Substitutions in an antibody Fv against a bacterial HTH merR-type domain-containing protein

The target is a bacterial HTH merR-type domain-containing protein, or one domain of it: MHVQNYTPGEILEKVGKGLNRDKLAYFVREGYLQPQKVQRGGQVYKYYLESDLWILDRAMMYMEKYQTRPRAAFERARQEFQQTELKLE

The starting Fv, with its heavy (H:) and light (L:) chains each numbered sequentially, is: VH: EVQLVESGGDLVKPGGSLKLSCAASGFDFSFYAMSWVRQTPDKRLEWVATISWWKSSTYYPDSVKGRFTISRDNAKNTLYLQMSSLKSEDSAMYYCARDSDSADYALDYWGQGTLVTVSA VL: DIVMTQSPSSLTVTAGEKVTMSCTSSQSLYLDFHRQNALTWYQQKPGQPPKVLIYWASTRYSGVPDRFTGSGSGTDFTLTISSVQAEDLAVYYCQNPASNKYTFGGGTKLELK

A model of the two together, with the target as the first chain:
């Protein structure tokens, strides 16, 4: 079983319109996303899981559709991910 | 500390125009929906306009739609309300307010208000 | 459009008394997406702007004393102050903050003897 990891740049490319570097950084700073940290050669790199991409994409849809704050959007997206966890990976 | 400071309230004649400003500080302004709410002389509160943060979508009640325009300048941390075709019933204290992070749609910080009087 | 009705319009009580005030809406305020009732209570003290007290009908905003309790669901909501203090002199407003037609109740004025 393989888990795909994404760089911040890859997340921005895959999610697309509406998301930019500042918004992504804001979500991480506020704790709505928690990228994996991998230390290599004295440097710390950030990676996102496929589950993070799924959650982010749905949360962005909820923020647009319901004009809701990120907290409510991400909470709902995580609840829905948890309900589908038995069928993924 | 979150601060919201309104300005631009004035005495104007019916049919006139006025632009209100709200200077925001103490929070990441560009990541919050912002609203204008007015309080009329009889102390009733009326929602006037909202601008979202995600795509800057705007929302208005029928009473002001077509006459008022909410806008924002995120580089200046400033919210605006352009009012036109003013009527005597638009006389009120105008508050700038921030959407709460923890409680969707609830307005958790308000400014002190700026007074608009529409009189012949 | 949703109409928000508050009662009574004013109350005069002695410090330490329990106070109950009502807010009713013409339509249910339950939001399926949030699984919550979108009903917000504000306090406005003389010469000040409103401040949020209660959101989602029953959740206290940060820093609000536990003597303030919000309750109710659907169309009928109540704000209770278990032991009124001098600093509670204010007008209390309920609000439906959702559905792009945000409405406030007319307010309940609380006065102390």
């Amino acid at each position: 079983m393989h888990v795909q990891n994404y760089t911040p740049g890859e997340i921005l490319e895959k999610v697309g319109k509406g998301l930019n570097r500042d918004k992504l950084a804001y979500f991480v700073r506020e704790g709505y996303l928690q990228p994996q940290k991998v230390q290599r050669g004295g440097q710390v790199y950030k990676y996102y899981l496929e589950s993070d991409l799924w959650i982010l994409d749905r949360a962005m849809m909820y923020m647009e559709k319901y004009q809701t704050r990120p907290r409510a959007a991400f909470e709902r997206a995580r609840q829905e991910f948890q309900q589908t966890e038995l069928k993924l990976e | 500390e979150v601060q919201l400071v309104e300005s631009g309230g004035d005495l104007v004649k019916p049919g006139g125009s006025l632009k209100l400003s709200c200077a925001a500080s103490g929070f990441d302004f560009s990541f919050y929906a912002m609203s204008w709410v007015r309080q009329t002389p009889d102390k009733r509160l009326e929602w006037v306009a909202t601008i979202s943060w995600w795509k800057s979508s705007t929302y208005y009640p029928d009473s002001v739609k077509g006459r008022f325009t909410i806008s924002r300048d995120n580089a200046k941390n400033t919210l605006y309300l352009q009012m036109s075709s003013l009527k005597s019933e638009d006389s009120a204290m105008y508050y700038c307010a921030r959407d709460s992070d923890s409680a969707d749609y609830a307005l958790d910080y308000w400014g002190q208000g700026t007074l608009v009087t529409v009189s012949a | 459009d949703i109409v928000m009705t508050q009662s009574p319009s004013s109350l005069t009580v002695t410090a330490g008394e329990k106070v109950t005030m009502s807010c009713t809406s013409s339509q249910s305020l339950y939001l399926d997406f949030h699984r919550q009732n979108a009903l917000t209570w504000y306090q406005q003290k003389p010469g000040q702007p409103p401040k949020v007290l209660i959101y989602w009908a029953s959740t206290r905003y940060s820093g609000v004393p536990d003597r303030f309790t919000g309750s109710g669901s659907g169309t009928d909501f109540t704000l209770t102050i278990s032991s009124v203090q001098a600093e509670d002199l204010a007008v209390y407003y309920c609000q439906n903050p959702a559905s792009n037609k945000y409405t406030f109740g007319g307010g309940t004025k609380l006065e102390l003897k």

All structures and binding changes here are computed predictions, with no laboratory measurement behind them.

Step 1 makes H:Ser100→Glu in CDR-H3, where the serine only grazes target Arg69. Predicted affinity falls sharply, and the starting design remains the reference, the best so far, on which each step builds. The variant cannot be placed reliably on the target, so no contacts explain the loss. A nearby arginine is evidently not enough to make an acid useful.

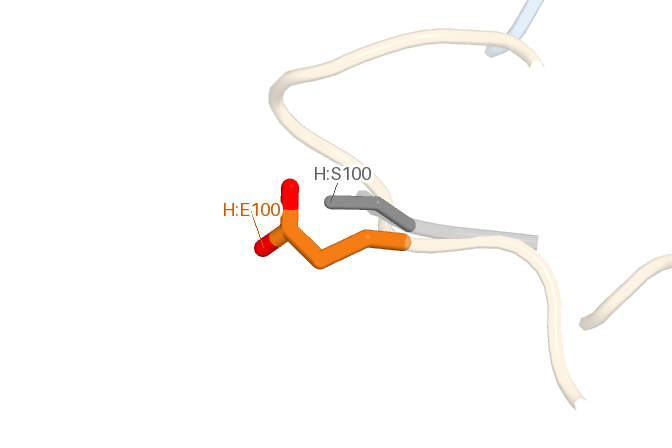
H:Ser100→Glu, with the old side chain gray and the new one orange; target residues are blue in close-ups, but none is near enough to appear here. Throughout, dashed lines are the polar contacts of just the one model drawn; the text follows the consensus of the predictions, so the two can differ.

Step 2 tries H:Asp104→Thr. This CDR-H3 aspartate lies against target Thr68 and Arg69, hydrogen bonding to the former and to the backbone of the latter. The predicted effect is strongly negative, and no dependable binding mode emerges. Threonine, branched and neutral, probably cannot reproduce the carboxylate's bonds.

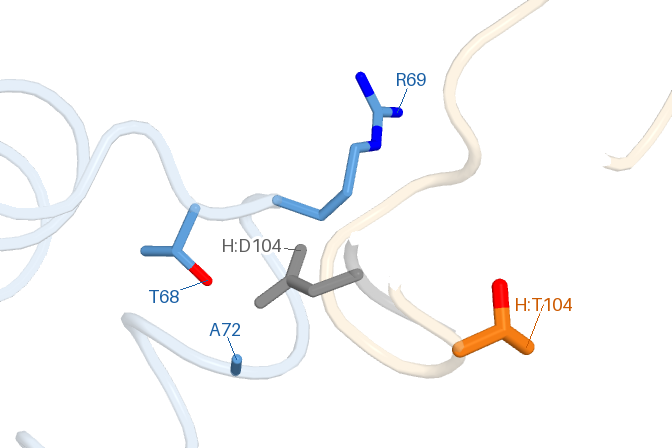
H:Asp104→Thr overlaid on the reference pose, with target Thr68, Arg69 and Ala72.

Step 3 combines H:Ala33→Gly in CDR-H1 with H:Ser52→Gly, H:Trp54→Ile and H:Lys55→Ile in CDR-H2. The alanine and serine brush target Arg69 and Gln67, respectively. The tryptophan covers target Gly18, Lys23, Phe27, Met60 and Met63, with a backbone hydrogen bond to Lys23, and the lysine forms a salt bridge with target Glu64. Predicted affinity rises, making this variant the reference.

H:Ile54 sits against target Lys23 and Met60, and H:Ile55 against Glu64. H:Gly33 still skims target Arg69, while H:Gly52 has no lasting contact. Elsewhere, H:Asp101 loses its hydrogen bond to target Tyr32 and its salt bridge with Arg71. Compact nonpolar side chains and flexible glycines may let the loops settle better, but no single substitution can be credited.

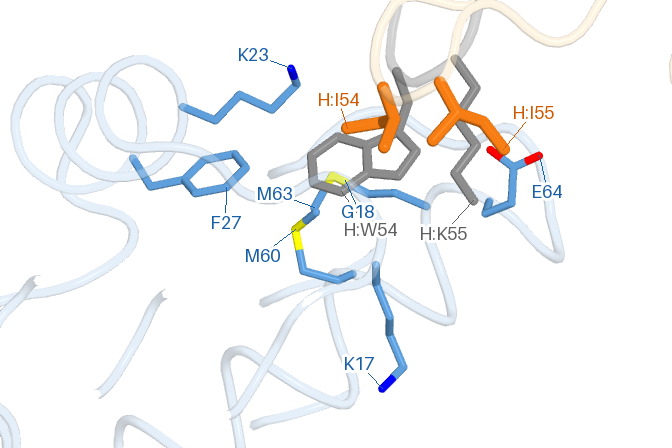
H:Trp54→Ile and H:Lys55→Ile, with target Lys23, Phe27, Met60, Met63 and Glu64.

Step 4 makes H:Asp108→Ala at a CDR-H3 position with no persistent target contact. The predicted effect is positive, and the alanine joins the reference. It makes no regular contact either, and H:Asp101 loses its salt bridge with target Arg69. The contacts do not explain the gain, which may come from a change in loop shape.

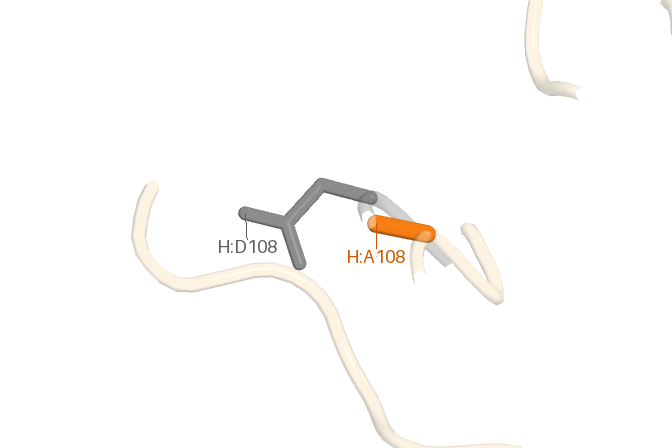
H:Asp108→Ala, with no target residue near enough to draw.

Step 5 brings together H:Phe31→Tyr, H:Tyr32→Gln, H:Ile54→Val and H:Ser57→Leu. The phenylalanine rests on target Asp22, Lys23 and Tyr26 and has a backbone hydrogen bond to Arg69, which the tyrosine leans against. In the current reference, the isoleucine touches target Lys23, Met60 and Met63, and the serine hydrogen bonds to Glu64. Predicted affinity drops steeply, and the set is discarded. There is no trustworthy pose. Reduced packing or the missing serine hydroxyl could contribute, but their effects cannot be separated.

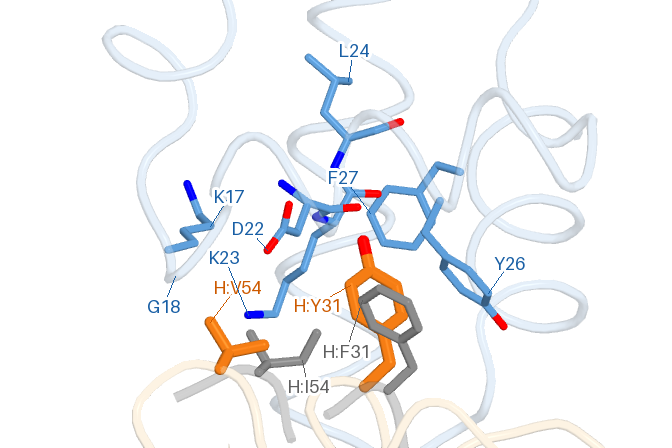
H:Ile54→Val and H:Phe31→Tyr overlaid on the reference pose, with target Asp22, Lys23, Tyr26 and Phe27.

Step 6, H:Asp104→His, returns to the aspartate that bonds to target Thr68 and the Arg69 backbone. The result is a large fall in predicted affinity, with no well-defined complex. Together with the threonine variant, this suggests that the target loop favors a small, charged hydrogen bond acceptor over a merely polar group.

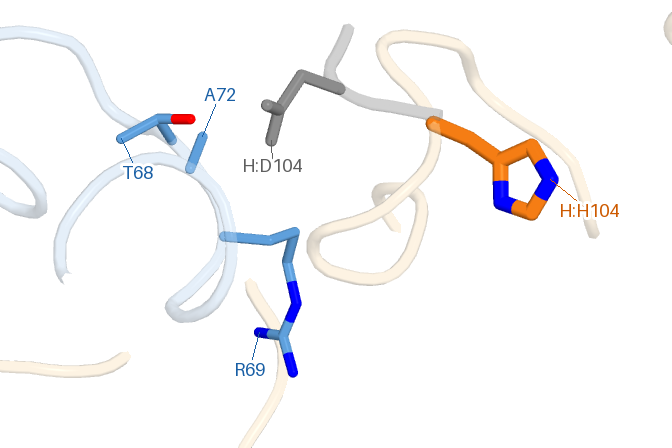
H:Asp104→His overlaid on the reference pose, with target Thr68, Arg69 and Ala72.

Step 7 combines H:Tyr32→Arg, H:Trp53→Phe, H:Asp101→Asn and H:Tyr105→Phe. H:Tyr32 lies against target Arg69, which H:Asp101 now only brushes. H:Trp53 spans target Lys23, Phe27, Met63 and Pro70, and H:Tyr105 hydrogen bonds to the backbone of target Tyr66. The predicted effect is strongly negative, and the variant's placement is uncertain. Plausible causes include a positive charge beside target Arg69, a smaller ring on the nonpolar patch and the lost hydroxyl at H:105.

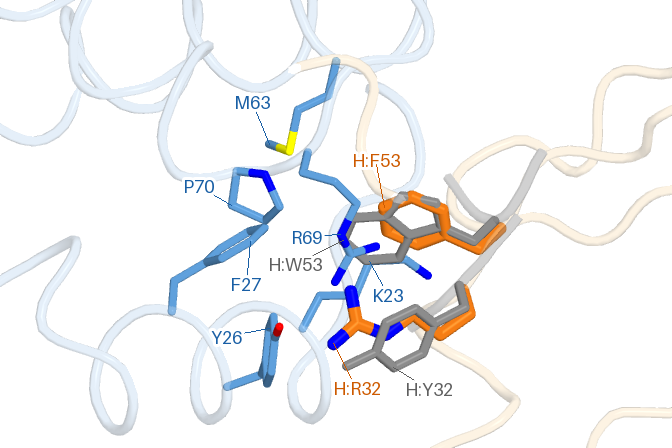
H:Trp53→Phe and H:Tyr32→Arg overlaid on the reference pose, with target Phe27, Met63, Arg69 and Pro70.

Step 8 makes H:Ile54→Tyr, H:Ser100→Gln, H:Asp104→Gln and, in CDR-L1, L:His34→Ser. The isoleucine contacts target Lys23, Met60 and Met63, the serine grazes Arg69, and both the aspartate and the histidine hydrogen bond to Thr68. Predicted affinity falls far below that of the reference. No reliable pose is found, though replacing both hydrogen bond partners of target Thr68 is a likely contributor.

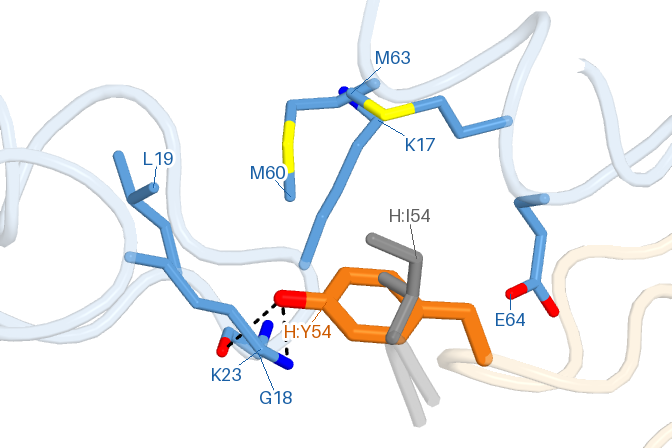
H:Ile54→Tyr, with target Gly18, Lys23, Met60 and Met63.

Step 9 tries H:Ile54→Trp, H:Tyr105→Phe, L:His34→Phe and L:Arg35→Lys. The isoleucine occupies the patch around target Met60, while the other three hydrogen bond to the target's Tyr66 backbone, Thr68 and Gln79, respectively. The predicted effect is large and negative.

H:Trp54 spreads over target Gly18, Leu19, Lys23, Phe27 and Met60, with hydrogen bonds involving backbone atoms at Lys17 and Lys23. H:Phe105 only skims target Tyr66 to Thr68, L:Phe34 rests on Tyr66 and Thr68, and L:Lys35 finds no stable partner. H:Ser57 loses its bond to target Glu64, and H:Asp104 its packing against Arg69. The extra aromatic contact apparently fails to repay the lost polar interactions.

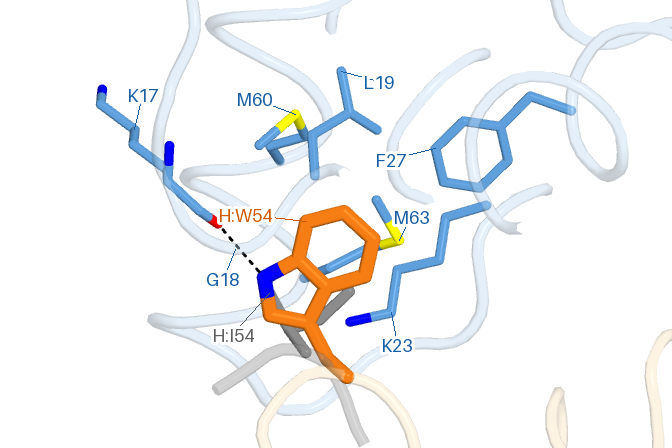
H:Ile54→Trp, with target Lys17, Gly18, Leu19, Lys23, Phe27 and Met60.

Step 10 makes H:Ile54→Tyr alone, replacing the side chain that meets target Lys23, Met60 and Met63. Predicted affinity falls sharply. The tyrosine contacts target Gly18, Lys23 and Met60 and makes a backbone hydrogen bond to Lys23, but leaves Met63. H:Asp101 regains its salt bridge with target Arg69, while H:Ser57 loses its bond to Glu64. The same two losses accompany tryptophan in step 9, suggesting that a bulky ring shifts this version of CDR-H2.

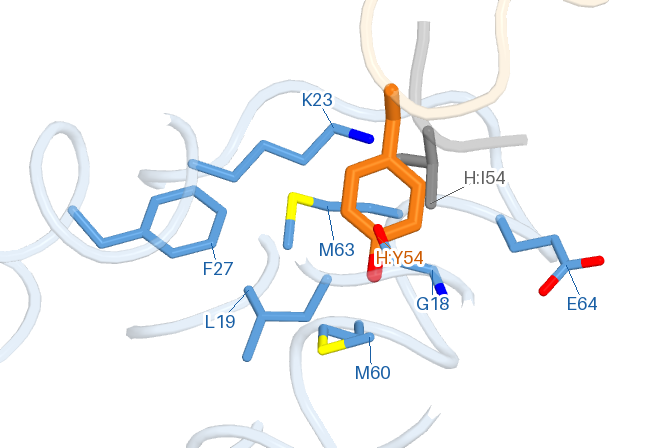
H:Ile54→Tyr, with target Gly18, Lys23, Met60, Met63 and Glu64.

Step 11 combines H:Phe31→Leu, H:Ile54→Asp, H:Ile55→Glu and H:Tyr59→Arg. The phenylalanine lies on target Asp22, Lys23 and Tyr26, the isoleucines cover Lys23, Met60, Met63 and Glu64, and the tyrosine both touches and hydrogen bonds to Gln67. A steep drop in predicted affinity follows, without a credible binding mode. Acids probably fit poorly beside the target's methionines and Glu64, although the other substitutions may also matter.

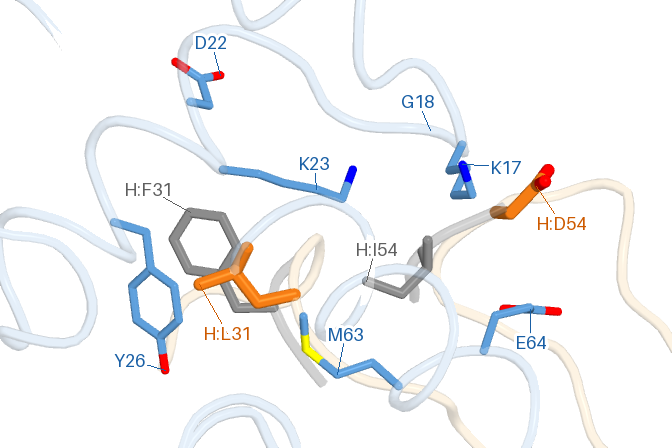
H:Ile54→Asp and H:Phe31→Leu overlaid on the reference pose, with target Lys23, Tyr26, Met63 and Glu64.

Step 12 makes H:Tyr32→Arg, H:Ile54→Val, H:Tyr59→Asp and H:Asp101→Gly. H:Tyr32 and, faintly, H:Asp101 touch target Arg69, while H:Ile54 meets the methionine patch and H:Tyr59 bonds to target Gln67. The predicted effect is strongly negative, and the pose is unresolved. As in step 7, adding an arginine and removing an acid near target Arg69 may cause repulsion, but neither change is tested alone.

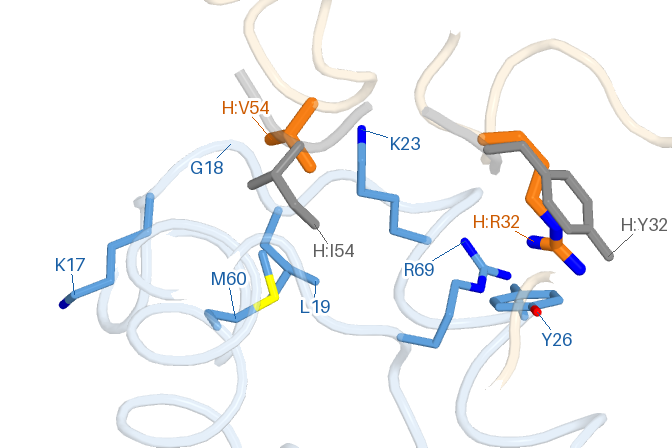
H:Ile54→Val and H:Tyr32→Arg overlaid on the reference pose, with target Lys23, Tyr26, Met60 and Arg69.

Step 13 tries L:Phe33→Tyr. This CDR-L1 residue nestles against target Tyr62, Tyr66 and Arg76, with a backbone hydrogen bond to Arg76. Predicted affinity falls a long way, and no reliable contacts can be read from the variant. Since tyrosine adds only a hydroxyl, the site may lack either room or a partner for it.

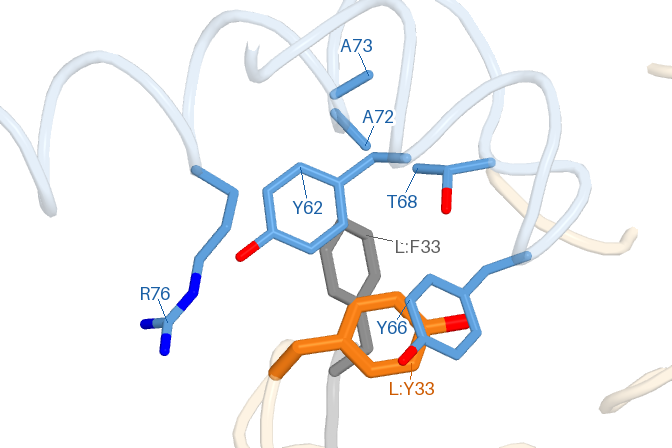
L:Phe33→Tyr, with target Tyr62, Tyr66, Ala72, Ala73 and Arg76.

Step 14 makes H:Ser102→Asp in CDR-H3, where the serine lightly touches target Arg71. Predicted affinity rises, and the variant becomes the reference. The aspartate lies against target Arg71 and forms a salt bridge with it. Backbone hydrogen bonds also appear between H:Trp53 and target Lys23, and between H:Ser100 and target Arg69. A well-placed charge pair probably steadies the loop on this basic stretch.

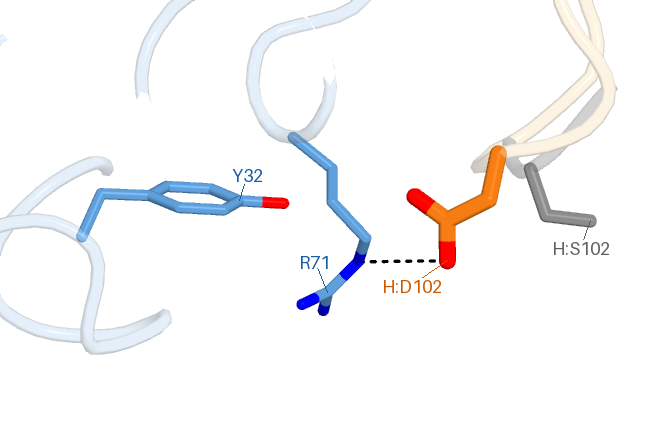
H:Ser102→Asp, with target Tyr32 and Arg71.

Step 15 combines H:Phe31→Trp, H:Ile54→His, H:Ser100→Glu and H:Asp101→Gly. The phenylalanine and isoleucine pack around target Lys23, and the serine and aspartate each make a backbone hydrogen bond to target Arg69. The predicted effect is strongly negative, so the reference stands. No dependable pose is available to explain it. H:Glu100 is a suspect, being harmful alone in step 1, but the other changes may add to the loss.

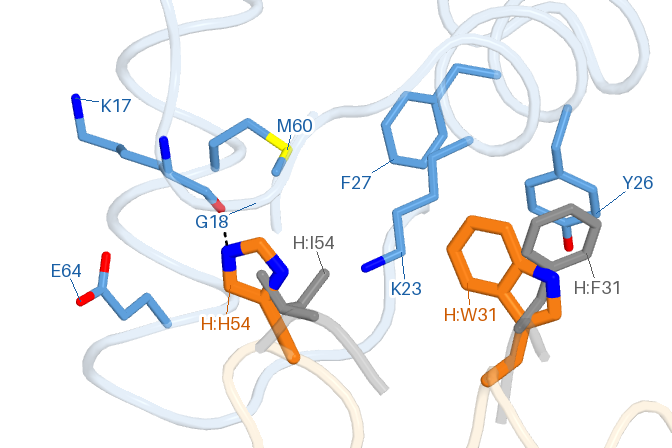
H:Ile54→His and H:Phe31→Trp, with target Lys23, Tyr26, Phe27 and Met60.

The best design overall comes from step 14, with predicted affinity far above the start and a confidently modelled interface. It carries H:Ala33→Gly, H:Ser52→Gly, H:Trp54→Ile, H:Lys55→Ile, H:Ser102→Asp and H:Asp108→Ala: VH: EVQLVESGGDLVKPGGSLKLSCAASGFDFSFYGMSWVRQTPDKRLEWVATIGWIISSTYYPDSVKGRFTISRDNAKNTLYLQMSSLKSEDSAMYYCARDSDDADYALAYWGQGTLVTVSA VL: DIVMTQSPSSLTVTAGEKVTMSCTSSQSLYLDFHRQNALTWYQQKPGQPPKVLIYWASTRYSGVPDRFTGSGSGTDFTLTISSVQAEDLAVYYCQNPASNKYTFGGGTKLELK

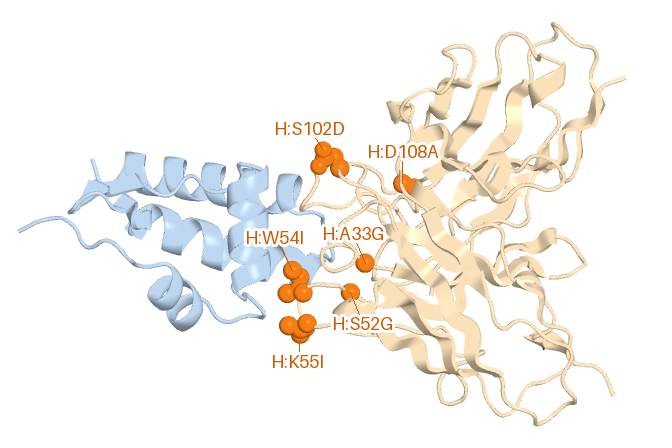
The whole final complex, with the target pale blue, the binder pale orange and side chains that differ from the start as orange spheres.

The predictions favor a binder that meets the target's helices with nonpolar side chains. Phenylalanine at L:33 lies against target Tyr62, Tyr66 and Arg76, and a compact aliphatic residue at H:54, here isoleucine, covers Lys23, Met60 and Met63. H:Phe31, H:Trp53 and H:Ile55 extend this packing, though they are changed only in combinations. Along target Tyr66 to Arg71, the favored partners are mostly polar: aspartates at H:102 and H:104, supported by hydrogen bonds from H:Tyr59, H:Tyr105 and L:His34 and by the ring of H:Tyr32. Away from direct contact, alanine is preferred to aspartate at H:108.

The predictions most clearly disfavor threonine or histidine at H:104, glutamate at H:100, and tyrosine at H:54 or L:33. Less certainly, they argue against positive charge near target Arg69 and acids near target Met60, Met63 and Glu64.